# Designing a minibinder for a Chitinophaga response regulator receiver domain

A phenylalanine juts from the start of one helix in our target, the receiver domain of a response regulator protein from Chitinophaga. The site continues along that helix, through greasy and acidic side chains to an arginine, and takes in neighbouring loops. The binder is an 84-residue minibinder. All structures and effects here come from computational prediction, and none has been confirmed by experiment.

Target: MKKKILIVEDEFIVAEDIQLTLQRAGYEVTDIAISVPAAIQSINDRLPELVLLDIFLQGPESGLELGKELDSRAIPFIYLTANNNPQIQAAARRTNPKAFMAKPFRDKDLLANVQRALLAP

Starting binder: NARRVRELREIVREAREARDTGRVDFQKLDITQVHFGQFVEKAVELSNDPAYKAALEQAHAEFEAAARQIDATPEGREALRRRQ

Predicted complex (target, then binder):
């Protein structure tokens, strides 16, 4: 049974690139959500086993809001980031993500992080 | 697929504007957030839609041209260097 992954990213090309990489590797992408409300509705429709989440989804605070919600629901997730702001990263770490990935990332690095995140603990 | 073509057309428009004005907002250019050549190869391989494939090929060509124009200016080279 394919592991289910939700992509939360409002930049079309980033989301599409991730989806293609994951699908070729045998993962199921349940949805691509471009906002926090859309992500929550998608999770309620089909519970993913992992969420890939842009930390700056429509601004720096929306991604953190979703990360807090995922943590409260015990849903594993990885932050994607194009920014190295230490205060934002410190806040993001407090939401207990499985990893941080800087954009742009290589396909093999994405797949390695996804595999590790799905293996928990 | 019409949505995917529309999104690619917006990206092409952004690349053309950057090329034509000489002004680059690297925070808004999607191509700096992915390895775009590799993305296009995957997307063309996996798609059965000729219109989408054509849009991908055009977007790739426009991004290559924009990248060369950016690389040809001191401001562009410096901005690209900082993002690496």
């Amino acid at each position: 049974m394919k592991k289910k992954i939700l992509i939360v990213e409002d930049e079309f090309i980033v989301a599409e690139d991730i989806q293609l990489t994951l699908q070729r590797a045998g993962y199921e992408v349940t949805d691509i959500a471009i906002s926090v409300p859309a992500a929550i509705q998608s999770i309620n429709d089909r519970l993913p086993e992992l969420v890939l989440l842009d930390i700056f989804l429509q601004g720096p605070e929306s991604g953190l809001e979703l990360g807090k919600e995922l943590d409260s629901r015990a849903i594993p997730f990885i932050y994607l980031t194009a920014n190295n702001n230490p205060q934002i990263q410190a806040a993001a770490r407090r939401t207990n993500p499985k990893a941080f990935m800087a954009k742009p990332f290589r396909d093999k690095d994405l797949l390695a992080n996804v595999q590790r995140a799905l293996l928990a603990p | 697929n019409a949505r995917r073509v529309r999104e690619l057309r917006e990206i092409v428009r952004e690349a053309r504007e950057a090329r034509d004005t000489g002004r680059v907002d690297f925070q808004k250019l999607d191509i700096t957030q992915v390895h775009f050549g590799q993305f296009v190869e995957k997307a063309v391989e996996l798609s059965n839609d000729p219109a989408y494939k054509a849009a991908l090929e055009q977007a790739h060509a426009e991004f290559e041209a924009a990248a060369r124009q950016i690389d040809a200016t001191p401001e562009g080279r410096e901005a690209l260097r900082r993002r690496q």

At the outset, binder helix 1 covers target Phe12, while helix 2 runs past target Ile13, Asp17, Leu20 and Arg24. Each variant is compared with the parent, meaning the best design so far.

## Helix 2 along the target helix

Phe36Tyr is predicted to weaken binding. Binder Phe36 rests against target Ile13, whereas the tyrosine variant cannot be placed on the target with confidence. The added hydroxyl may be unwelcome in nonpolar surroundings, and the parent keeps its phenylalanine.

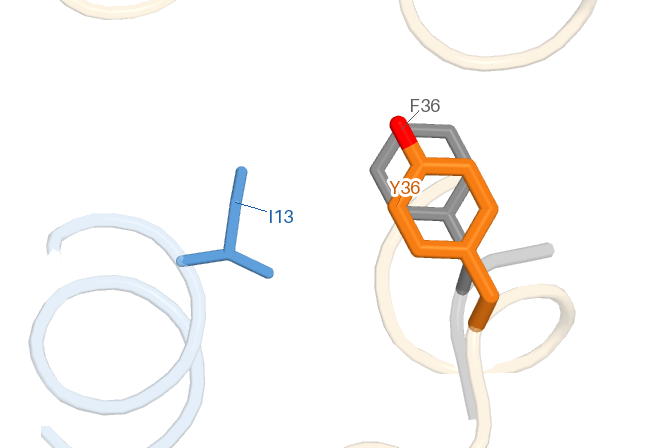
Phe36Tyr beside target Ile13, with the old side chain in gray, the new one in orange and target residues in blue. Only one of the repeated predictions is pictured each time, with dashes for its possible hydrogen bonds; the text counts only contacts that most of the models share.

With Phe39Met, the modelled interface improves. Methionine touches the same target residues as the ring it replaces: Ile13, Glu16, Asp17 and Leu20. Elsewhere, binder Tyr52 gains contact with target Glu16 and Glu45 packs against Arg24, while binder Gln33 loses its contacts with Val14 and Lys103, and His35 leaves Pro104. A flexible chain plausibly lets the helix settle differently. This variant becomes the parent.

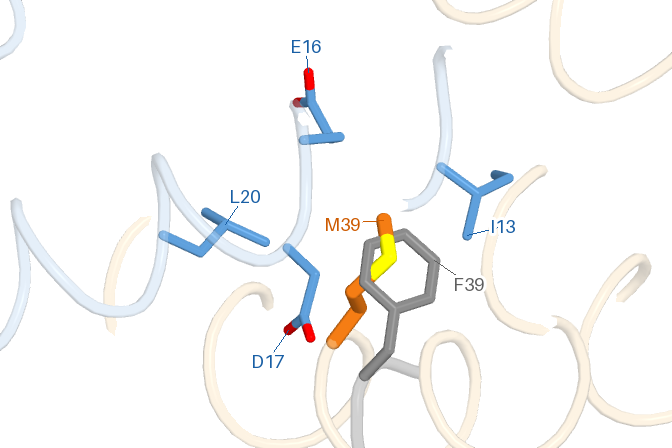
Phe39Met with target Ile13, Glu16, Asp17 and Leu20.

Leu46Asp is predicted to bind much more tightly. The leucine lies against target Leu20, Gln23 and Arg24, and aspartate trades that packing for a salt bridge to Arg24. Distant contacts change too: binder Arg4 reaches target Leu20 and Gln27 hydrogen bonds to the backbone of Ala82, while Leu8 leaves Phe12. The gain could come from the new charge, the loss of bulk or both. Asp46 joins Met39 in the parent.

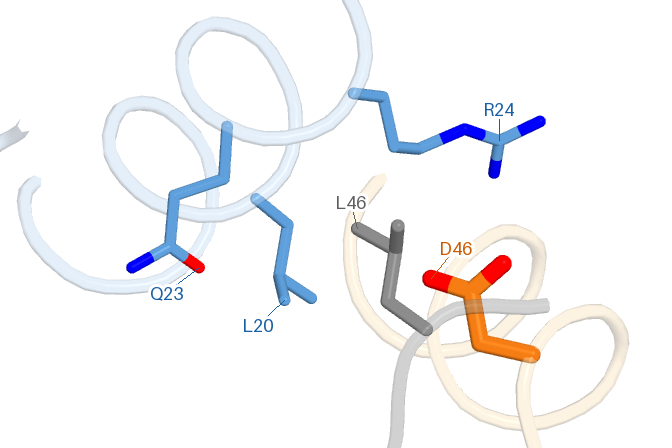
Leu46Asp with target Leu20, Gln23 and Arg24.

## Helix 1 at target Phe12

Glu7Arg leaves predicted binding about the same. Both side chains lean on target Phe12, although binder Arg4 loses its own contact with that ring. Reversing the charge matters little, perhaps because the contact uses the carbon stretch of the side chain. Glu7 stays.

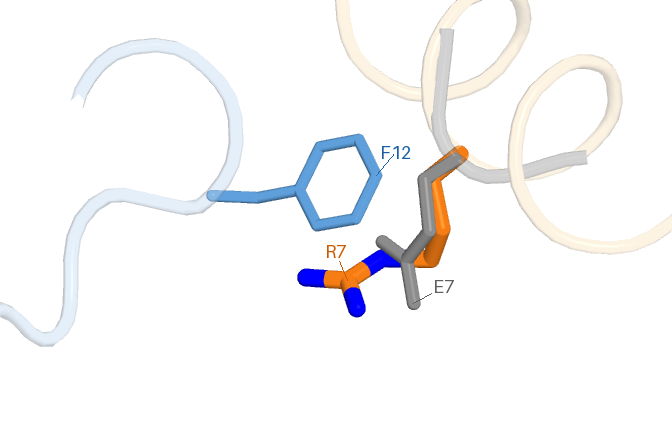
Glu7Arg next to target Phe12.

## Helix 2 from target Arg24 to the Pro104 loop

With Asp46Pro, the modelled interface deteriorates sharply. The salt bridge to target Arg24 disappears, proline finds no lasting partner, and the binder shifts. Binder Arg4, His35 and Gln38 lose contacts with target Leu20, Ile13 and Arg106, respectively. Proline lacks the amide hydrogen a helix uses, so backbone distortion is a likely cause. The parent retains Asp46.

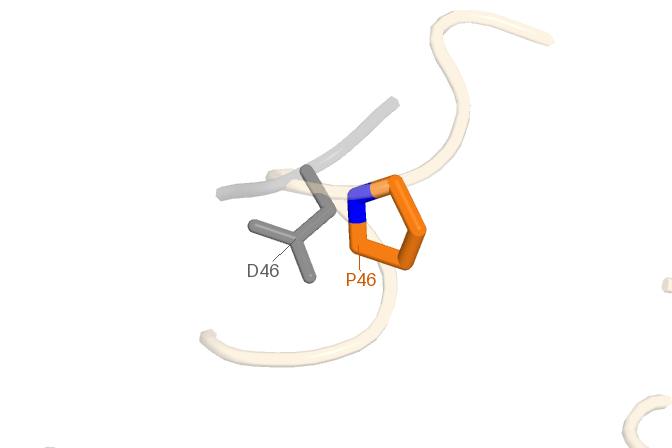
Asp46Pro, with the old binder overlaid on the new pose.

Val34Pro is predicted to diminish binding greatly. In the parent, binder Val34 sits against target Pro104, but the variant has no reliable binding arrangement. Proline probably disturbs the helix that carries most of the interface, so valine stays.

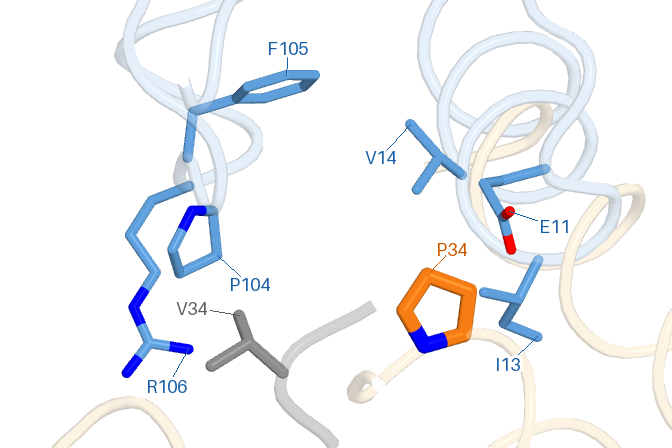
Val34Pro overlaid on the parent's pose, with target Glu11, Ile13, Val14, Pro104, Phe105 and Arg106.

Ile31Trp makes no appreciable difference to predicted binding. Binder Ile31 touches only target Lys103, while tryptophan also spreads over Glu11, Val14 and Pro104. Meanwhile, binder Arg4 leaves target Leu20. There is evidently room for a large ring, but covering more surface earns nothing overall, and the substitution is dropped.

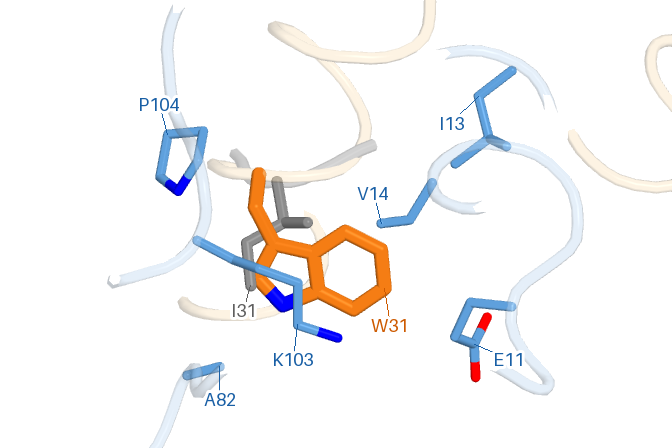
Ile31Trp with target Glu11, Ile13, Val14, Ala82, Lys103 and Pro104.

Phe36Gln is predicted to bind far more weakly. It replaces the ring on target Ile13 with a polar amide, and the complex can no longer be modelled confidently. Together with the tyrosine result, this suggests that position 36 tolerates polar groups poorly. Phe36 remains.

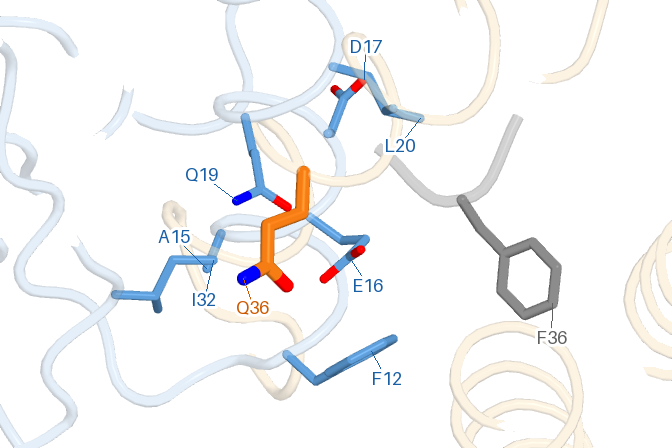
Phe36Gln overlaid on the parent's pose, with target Phe12, Ala15, Glu16, Asp17, Gln19, Leu20 and Ile32.

Under Ala43Leu, the modelled interface holds steady. Alanine only grazes target Leu20, and leucine makes fuller contact. However, binder Arg4 and Met39 both come off Leu20, with Met39 now touching Phe12. The larger residue seems to redistribute packing without adding to it, so the parent keeps alanine.

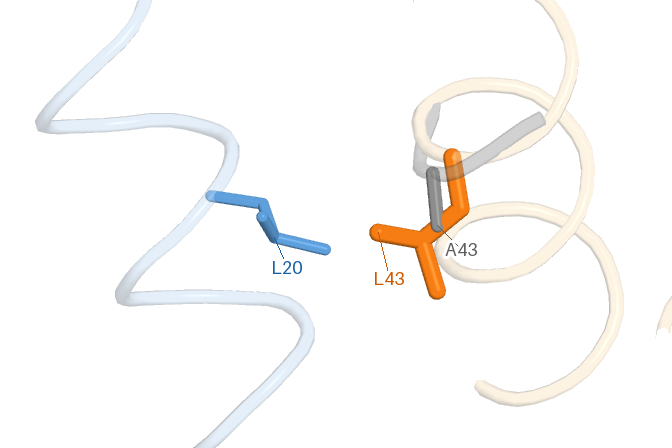
Ala43Leu beside target Leu20.

Asp46Ala has little effect on predicted binding. Alanine gives up the salt bridge to target Arg24 and makes no persistent contact of its own. Binder Leu8 and Ile11 gain contact with target Phe12, while His35 and Met39 leave Ile13 and Arg4 leaves Leu20. The bridge therefore looks dispensable: the earlier gain may owe more to removing leucine, and proline's penalty more to the backbone. Asp46 is kept.

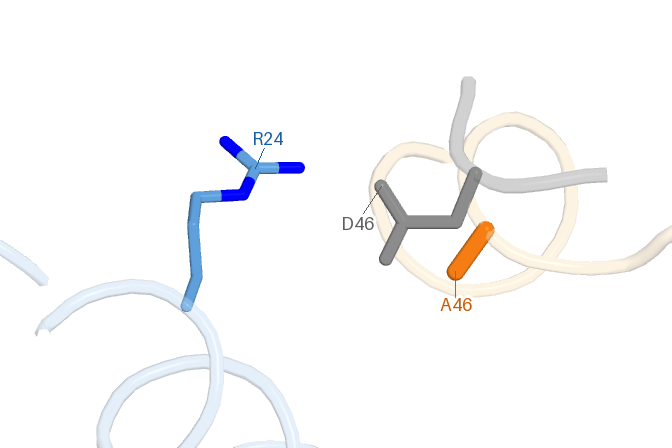
Asp46Ala beside target Arg24.

## The polar contacts of helix 2

Gln38Glu is predicted to weaken binding severely. Binder Gln38 hydrogen bonds to target Asp17, Arg106, Asp107 and the backbone of Phe105, whereas no dependable pose emerges with glutamate. Although similar in shape, glutamate cannot donate hydrogen bonds, and it would put a negative charge beside both aspartates. That probably outweighs any attraction to Arg106. Glutamine stays.

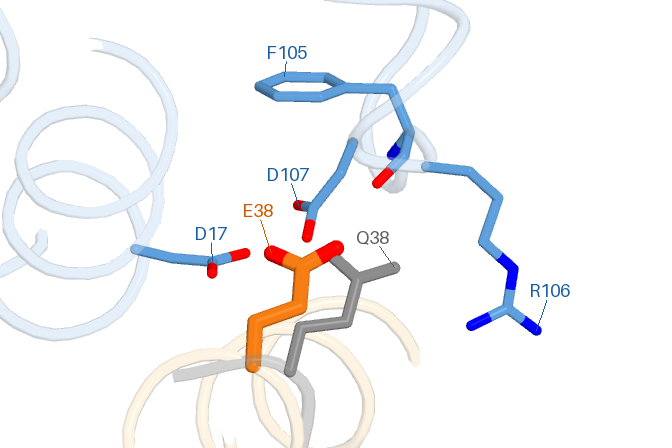
Gln38Glu overlaid on the parent's pose, with target Asp17, Phe105, Arg106 and Asp107.

Glu45Gln leaves the modelled interface about as good as before. The salt bridge to target Arg24 becomes a hydrogen bond, which appears sufficient, perhaps because binder Asp46 still offers a negative charge nearby. The parent keeps Glu45.

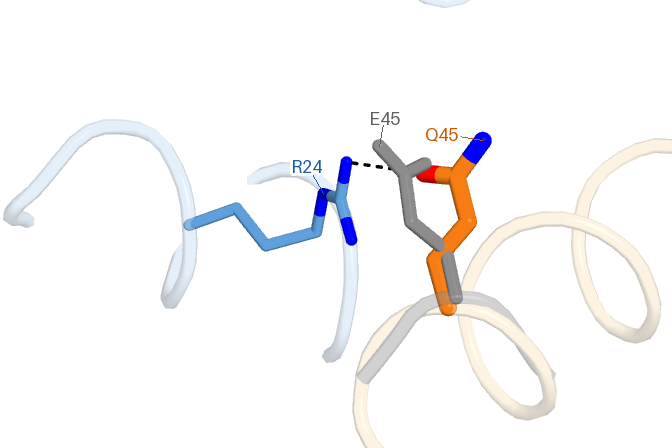
Glu45Gln beside target Arg24.

## Around target Ile13, Phe12 and Glu11

Phe36Ile is predicted to bind about as tightly as the parent. Isoleucine preserves the contact with target Ile13, though binder Gln38 loses its hydrogen bond to Arg106. An aromatic ring seems unnecessary here, but the change brings no advantage and is not adopted.

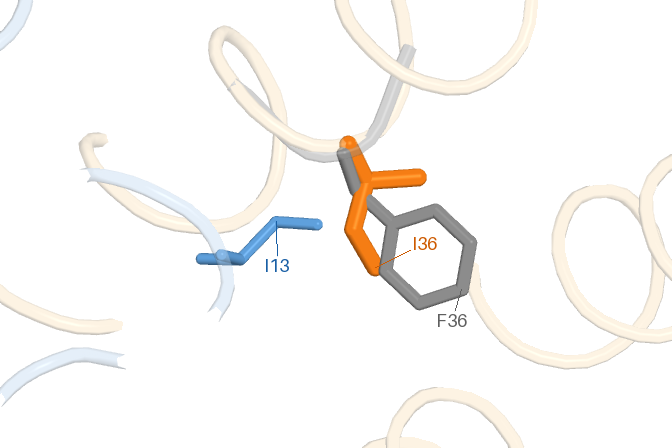
Phe36Ile against target Ile13.

With Phe36Met, predicted binding is essentially unchanged. Methionine takes over the ring's contact with target Ile13. Aromatic, branched and straight chains all serve, which points to nonpolar character as the requirement. Phe36 is retained.

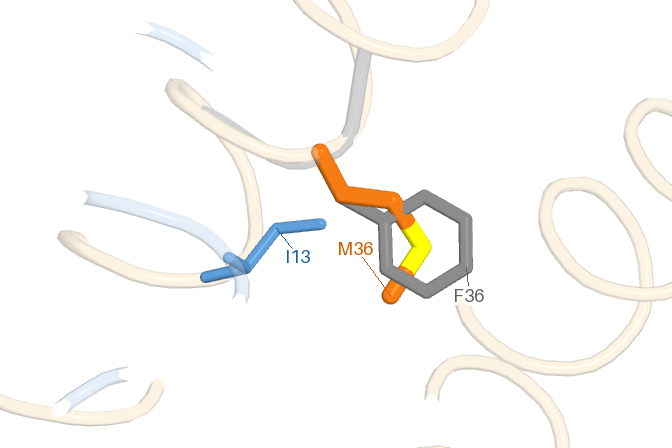
Phe36Met against target Ile13.

Glu7Lys is neutral for the modelled interface. Lysine rests on target Phe12 just as glutamate and arginine do, supporting the idea that a long side chain of either charge will serve. The parent keeps Glu7.

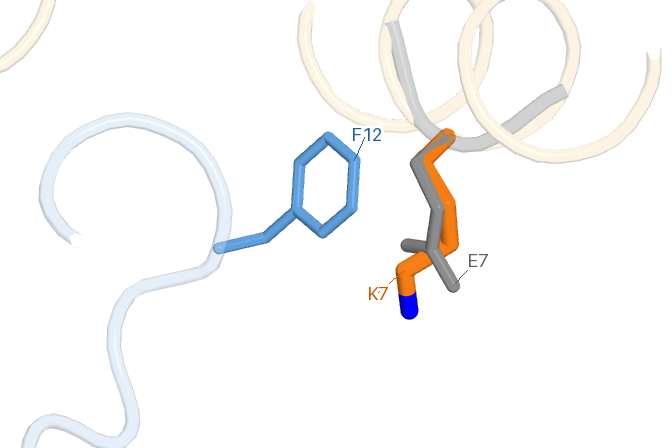
Glu7Lys next to target Phe12.

Ile31Tyr is predicted neither to boost nor to diminish binding. Tyrosine keeps isoleucine's contact with target Lys103, extends over Glu11, Val14, Ala82 and Pro104, and hydrogen bonds to Glu11. The contacts do not explain why this yields no gain. Ile31 remains.

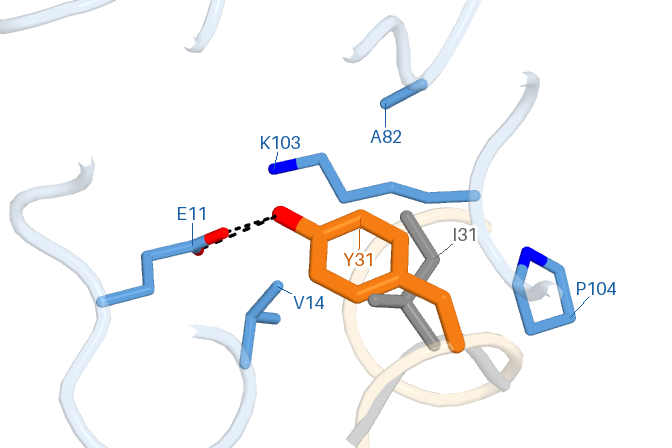
Ile31Tyr with target Glu11, Val14, Ala82, Lys103 and Pro104.

## The complex and the site's preferences

The best design carries Phe39Met + Leu46Asp. It is predicted to bind much more tightly than the starting binder, and its interface is modelled with confidence.

Final binder: NARRVRELREIVREAREARDTGRVDFQKLDITQVHFGQMVEKAVEDSNDPAYKAALEQAHAEFEAAARQIDATPEGREALRRRQ

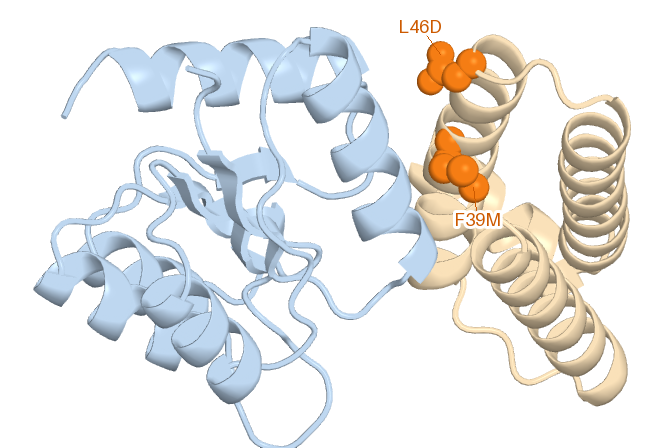
The final complex, with the target in pale blue, the binder in pale orange and side chains that differ from the start as orange spheres.

The predictions favor an unbroken helix 2 with nonpolar side chains facing target Ile13 and Leu20. Binder position 36 takes phenylalanine, isoleucine or methionine, and position 39 prefers methionine to phenylalanine. Beside this packing, binder Gln38 supplies a neutral amide to the pocket around target Asp17 and Asp107. Binder His35 hydrogen bonds to Asp17 and the Phe105 backbone, and Lys42 forms salt bridges with both aspartates, though neither position was varied.

Near target Arg24, the models favor a small residue at binder position 46, either aspartate or alanine, and accept glutamate or glutamine at 45. Position 7 tolerates either charge against target Phe12, and extra bulk at 31 or 43 brings no predicted benefit. The predictions argue against tyrosine or glutamine at 36, glutamate at 38, leucine at 46, and proline at 34 or 46.